Designing a minibinder against a Bacteroidota superoxide dismutase

The target is a superoxide dismutase from Bacteroidota, or possibly one domain of it: MKKSLFFGIVIMIGFALKSYSHCEVPCGIYNDELRIAMLYEHFTTIEKAMNQISEMSDGSDKNYNQIVRWITTKDDHANEIQHIASQYFLTQRIKLPESSEGAAFEKYNRELALLHQIIVYAMKTKQTTDVKYVEKLRTSLKAFEDSYFEGQHRHKIQPDDH

The starting minibinder is: SKLDQIRQLVKKAEQAVKQFQSSSSSSYQQQQQKKQLKAAIVELMEMLEEIRKSSKGGDDDDEEEIRELEKQLFQLLIQVNRQW

The predicted pose of the binder on its target:
């Protein structure tokens, strides 16, 4: 397949995706579900990178270039988790409660704590290859997801296409 | 040679990592320095790979030095990452 034809197709797709980002209806619901799916995908990629780093580090003839590439991949995906948790959920989606007490206030505090846990565990995945931090991410995200979508009719995006 | 130039840049990166490790800079300044050091290490790895590809099937002495420099860069990255 000629690379020039493929390159032209990629440019066209990029332009179309830019136009699609101006969606007017109902972007909020799909954006939430999309971000959750993206977070689970990031967890899977980080876990894969951790396993690759550990496996390659145990060999007698280490490919340091490939190990560094996996470390970089792991760190970049952890940064994206922190970006989504802070810039999307904390900044745009978690609203200030109207009072400092009651069920809405308790839900608000719980969701803040869970998002902070996600940010901290993502930081920890940049410091180690211990997969326990990926399990902590999954646990914290599941708890956040259950609280955030409580009482909502959901349409989950399946991450198995990746 | 290009390999000589990369060797000198790896030495400079090593010095920068040592200064980073002994620094008492603020947490924000440390995060920015860490990001810059990691980017420099990755760029040097890519430069070594380009030299390896252009000399494929060639000089065994160059390949041995490339592997030693890659090991040094990996060790520097580990040192930078420990500064959380």
């Amino acid at each position: 397949m000629k690379k020039s034809l493929f390159f032209g197709i990629v440019i066209m797709i990029g332009f179309a995706l830019k136009s699609y980002s101006h969606c007017e209806v109902p972007c909020g619901i799909y954006n939430d579900e999309l971000r959750i799916a993206m977070l689970y995908e990031h967890f899977t990629t980080i876990e894969k990178a951790m396993n690759q780093i550990s496996e390659m580090s145990d060999g007698s003839d280490k490919n340091y270039n490939q190990i560094v590439r996996w470390i970089t991949t792991k760190d970049d995906h952890a940064n994206e988790i922190q970006h989504i948790a802070s810039q999307y959920f904390l900044t745009q989606r978690i609203k200030l409660p109207e009072s400092s007490e009651g069920a809405a206030f308790e839900k608000y505090n719980r969701e803040l704590a869970l998002l902070h846990q996600i940010i901290v565990y993502a930081m920890k995945t940049k410091q180690t290859t211990d997969v326990k931090y990926v399990e902590k991410l999954r646990t914290s995200l599941k708890a956040f997801e259950d609280s955030y979508f409580e009482g909502q009719h959901r349409h989950k995006i399946q991450p198995d296409d990746h | 040679s290009k390999l000589d130039q990369i060797r000198q840049l790896v030495k400079k990166a090593e010095q920068a990592v040592k200064q980073f490790q002994s620094s008492s800079s603020s947490s924000y300044q440390q995060q920015q320095q860490k990001k810059q050091l990691k980017a420099a290490i990755v760029e040097l790895m890519e430069m070594l790979e380009e030299i390896r590809k252009s000399s494929k099937g060639g000089d065994d002495d160059d390949e041995e030095e490339i592997r030693e420099l890659e090991k040094q860069l990996f060790q520097l990255l580990i040192q930078v990452n420990r500064q959380w």

All structures and effects here come from computer prediction, and none has been confirmed by experiment.

1. We begin with three binder replacements: E to D at position 49, E to L at 70 and F to R at 74. Both glutamates only graze the target, while F74 rests against its Y64, I67, V68 and I71. The variant is predicted to bind far more weakly, with no reliable placement. A charge facing that hydrophobic patch is a plausible cause, though not an isolated one.

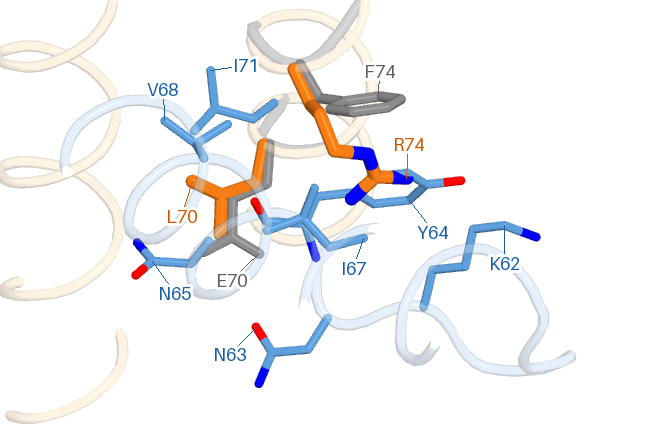
F to R at 74 and E to L at 70, overlaid on the earlier pose near target Y64, I67, V68 and I71, with old side chains gray, new ones orange and target residues blue. Each close-up shows one of several predicted models, with close polar atoms joined by dashes; the text goes by what most predictions agree on, which may be fewer bonds.

2. Next come M to V at position 45 and W to T at 84. M45 touches target Y64, N65 and V68, and W84 touches M123, K126 and Q127. The pair is predicted to weaken binding, and the pose becomes uncertain. Losing tryptophan's broad surface may contribute.

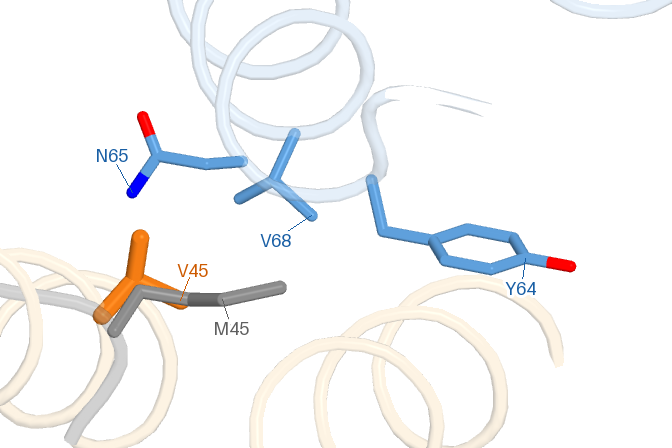
M to V at 45, beside target Y64, N65 and V68.

3. We try L to E at position 77, N to S at 81 and W to Q at 84. L77 lies against target V68 and I71, N81 makes only glancing contact, and W84 meets M123, K126 and Q127. This is a predicted loss, again without a trustworthy pose. Polar side chains probably make poor substitutes for the hydrophobic ones.

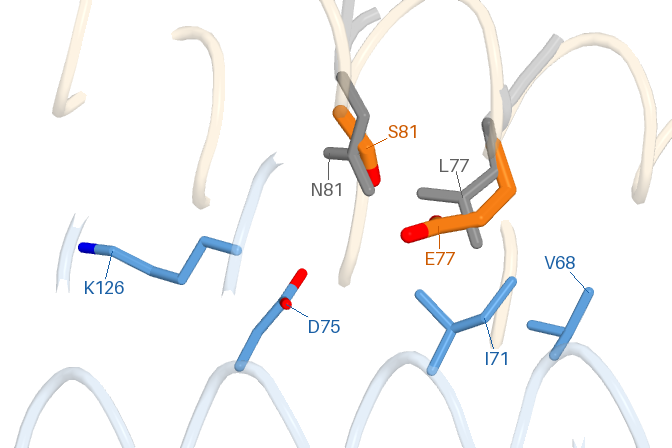
L to E at 77 and N to S at 81, near target V68, I71, D75 and K126.

4. Now take S to L at position 25, E to D at 46 and D to A at 61. None of these binder residues touches the target steadily. The variant is predicted to bind more tightly and becomes the working design. The pose shifts, M45 leaves target Y64, and D46 forms a salt bridge with target R69. As the only new side chain making steady contact, D46 is the likeliest contributor.

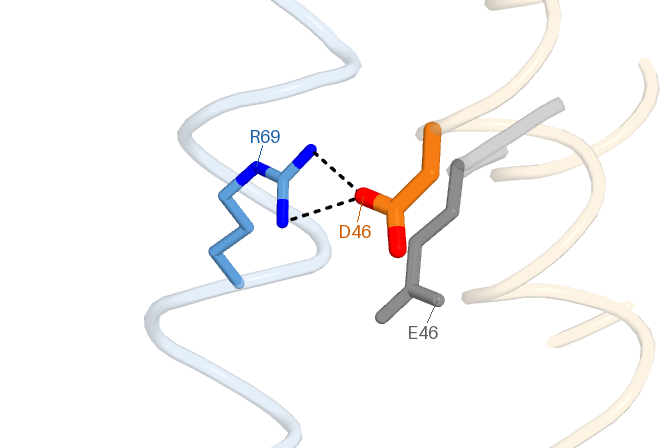
E to D at 46, with target R69.

5. Here we make E to A at position 49 and R to S at 67. E49 brushes target N65, and R67 forms a salt bridge with the target's D61. A large loss is predicted, and the binder has no dependable placement. Both replacements remove reach and charge, and either could be responsible.

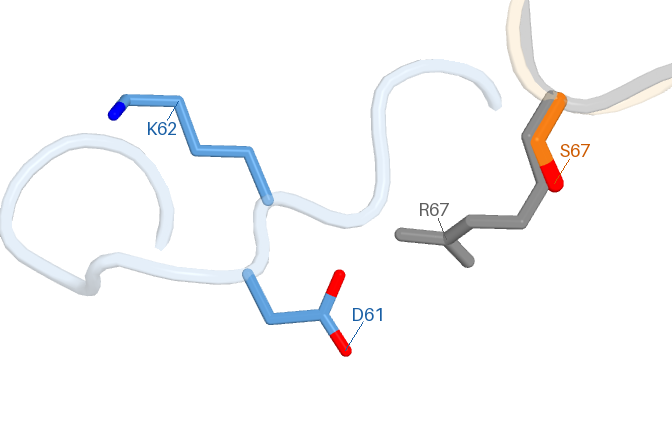
R to S at 67, overlaid on the earlier pose near target D61 and K62.

6. Consider K to E at position 35, which has no steady contact, and M to S at 45, which touches target N65 and V68. The pair is predicted to strengthen binding, so we carry both forward. In a shifted pose, S45 and D46 hydrogen-bond to N65 and E49 settles against it, while E35 stays clear. The small serine may let these polar partners approach.

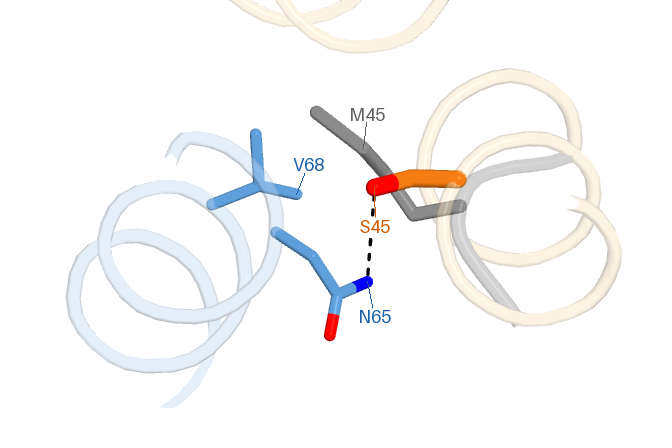
M to S at 45, near target N65 and V68, with the old binder overlaid on the new pose.

7. We turn to D to E at position 46 and R to K at 67. D46 engages target N65 and R69, and R67 pairs with target D61. The variant scores far below the working design and cannot be placed with confidence. Both charges are preserved, so side-chain length or shape probably matters.

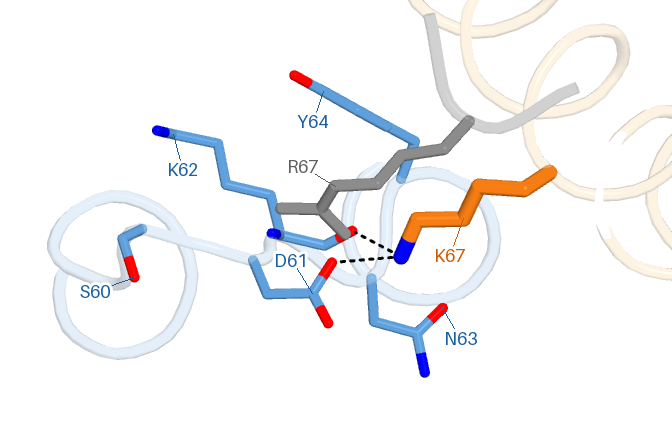
R to K at 67, near target D61, K62 and Y64.

8. This variant has A to E at position 40, which lacks steady contact, and R to L at 67, the partner of target D61. Predicted binding is about unchanged, and we keep the working design. The pose moves and L67 just skims target Y64. The salt bridge appears dispensable here.

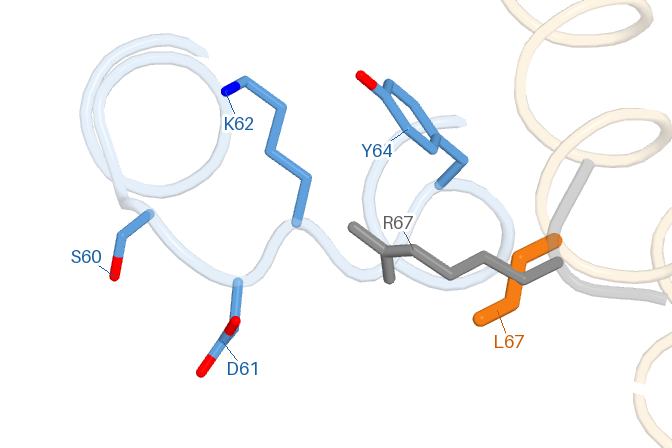
R to L at 67, near target D61 and Y64.

9. We pair E to L at position 43, also without steady contact, with R to I at 67, again altering the partner of target D61. The prediction is roughly level, so neither is kept. I67 leans on target Y64, and binder N81 hydrogen-bonds to the backbone of target K126. These contacts may offset the missing salt bridge.

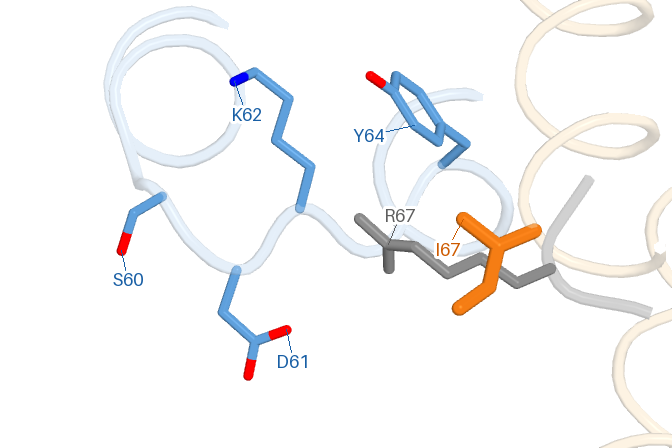
R to I at 67, near target D61 and Y64.

10. Next are S to I at position 45 and F to L at 74. S45 hydrogen-bonds to target N65, and F74 covers Y64, I67, V68 and I71. The variant scores about even, and we set it aside. As the pose shifts, I45 meets V68, L74 covers the patch except I71, and binder residues 45, 46 and 49 release N65. New contacts may compensate: binder V42 with target T72, E49 with R69, and N81 with K126.

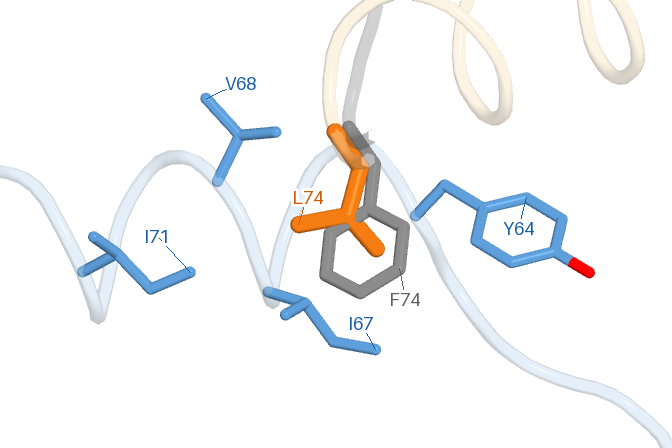
F to L at 74, against target Y64, I67, V68 and I71.

11. Now we make A to N at position 40, with no steady contact, and F to Y at 74, on the hydrophobic patch. The pair is expected to hurt binding. The pose moves, yet Y74 touches the same target residues and N40 remains free. The contacts do not explain the loss, though the added hydroxyl may be costly to bury.

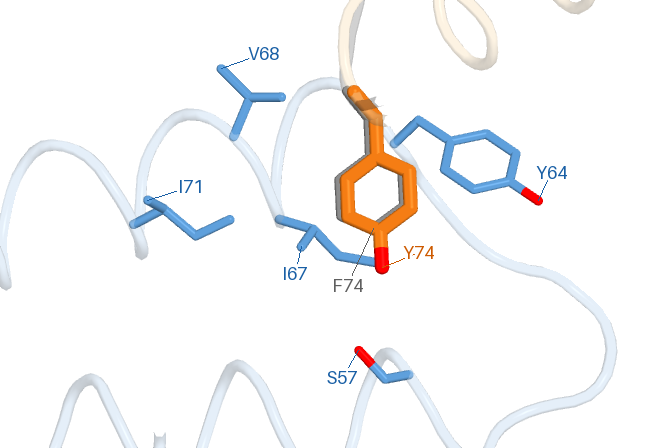
F to Y at 74, against target Y64, I67, V68 and I71.

12. Take M to W at position 47, which lacks steady contact, and N to Y at 81, which hydrogen-bonds to target D75. Binding is predicted to weaken sharply. Y81 still bonds to D75 and also touches target I71, but the pose shifts, F74 loses target V68, and binder E35 nears the like-charged D75. The added bulk may push the binder into a poorer fit.

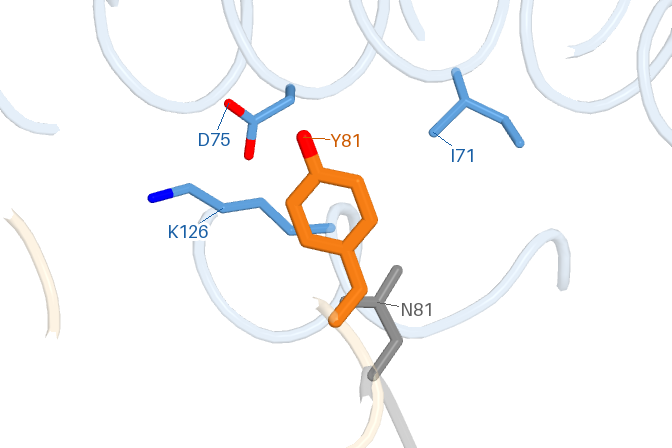
N to Y at 81, near target I71, D75 and K126.

13. We try E to L at position 49, which rests on target N65, and I to L at 78, which grazes target I71. The variant is predicted to bind more weakly. Both leucines keep those contacts, but in the shifted pose F74 loses target V68, while N81 gains a bond to the K126 backbone. Poorer coverage of the hydrophobic patch may be the cost.

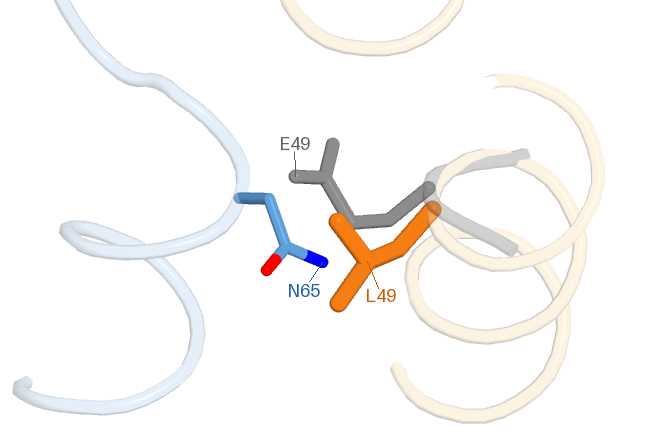
E to L at 49, beside target N65, with the old binder overlaid on the new pose.

14. Here are E to Q at position 70, which brushes target Y64 and N65, and F to L at 74, on the hydrophobic patch. This is a predicted gain, and it becomes the working design. Q70 remains peripheral, L74 touches target Y64, I67 and V68, and binder R67 now lies against Y64 too. Leucine may leave room for a closer fit, but variant 10 also carried it and came out level, so we cannot credit it alone.

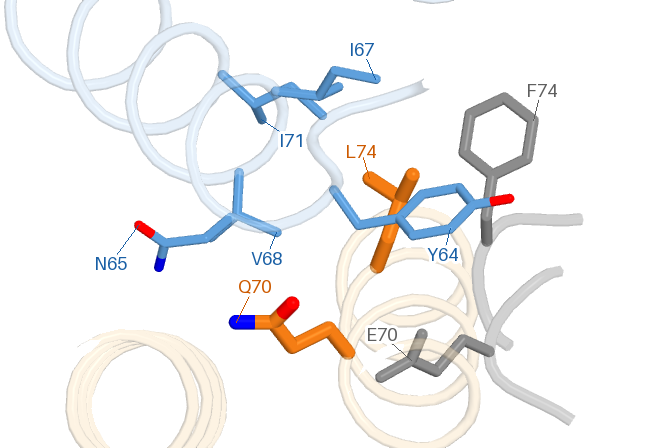
F to L at 74 and E to Q at 70, near target Y64, N65, I67, V68 and I71.

15. We make L to T at position 74, which contacts target Y64, I67 and V68, and W to F at 84, which contacts target M123. The variant scores far below the working design. T74 keeps its neighbours and hydrogen-bonds to the Y64 backbone, and S45 gains V68. However, the pose shifts, F84 only skims target Q127, and binder K12 loses target L5. Reduced hydrophobic surface probably outweighs the new contacts.

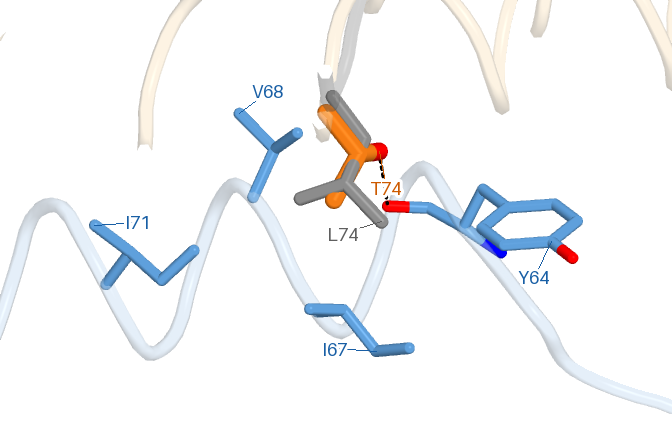
L to T at 74, against target Y64, I67, V68 and I71.

The best design is variant 14, which carries L25, E35, S45, D46, A61, Q70 and L74. It has a confidently modelled interface and is predicted to bind far more tightly than the start. Its sequence is: SKLDQIRQLVKKAEQAVKQFQSSSLSSYQQQQQKEQLKAAIVELSDMLEEIRKSSKGGDDADEEEIRELQKQLLQLLIQVNRQW

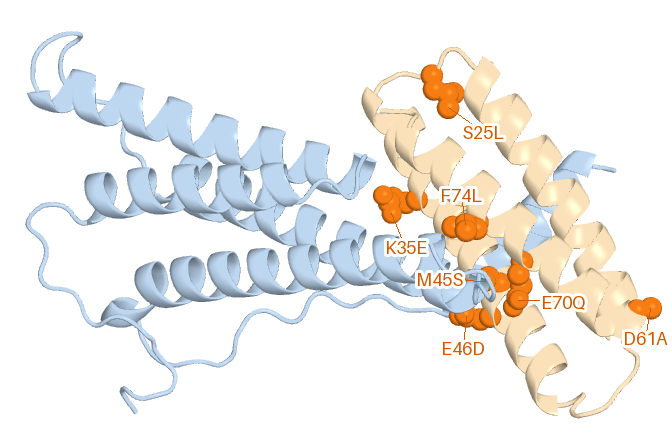
The final complex, with the target pale blue, the binder pale orange and side chains that differ from the start as orange spheres.

What does this target want? Replacements always came in groups, so single-position lessons are inferences. The predictions favor hydrophobic side chains at binder positions 74 and 77, both leucine in the best design, over target Y64, I67, V68 and I71, and tryptophan at 84 against M123. Beside target N65 and R69, they favor a compact polar group: S45, D46 and E49. Arginine at 67 reaches target D61 and Y64, though leucine and isoleucine appear tolerated.

Binder K38 and N81 supply a positive charge and a hydrogen bond to target D75. Further contacts, never varied, come from K71 on target Y64, and from K12, Q33, L37 and A39 on target L5, F6 and I13.

The predictions argue against charged or hydroxyl-bearing side chains at 74, a charge at 77, bulky aromatics at 47 and 81 together, and replacing E49 or W84. Even swaps that preserve charge, as at 46 and 67, can bring a large predicted loss.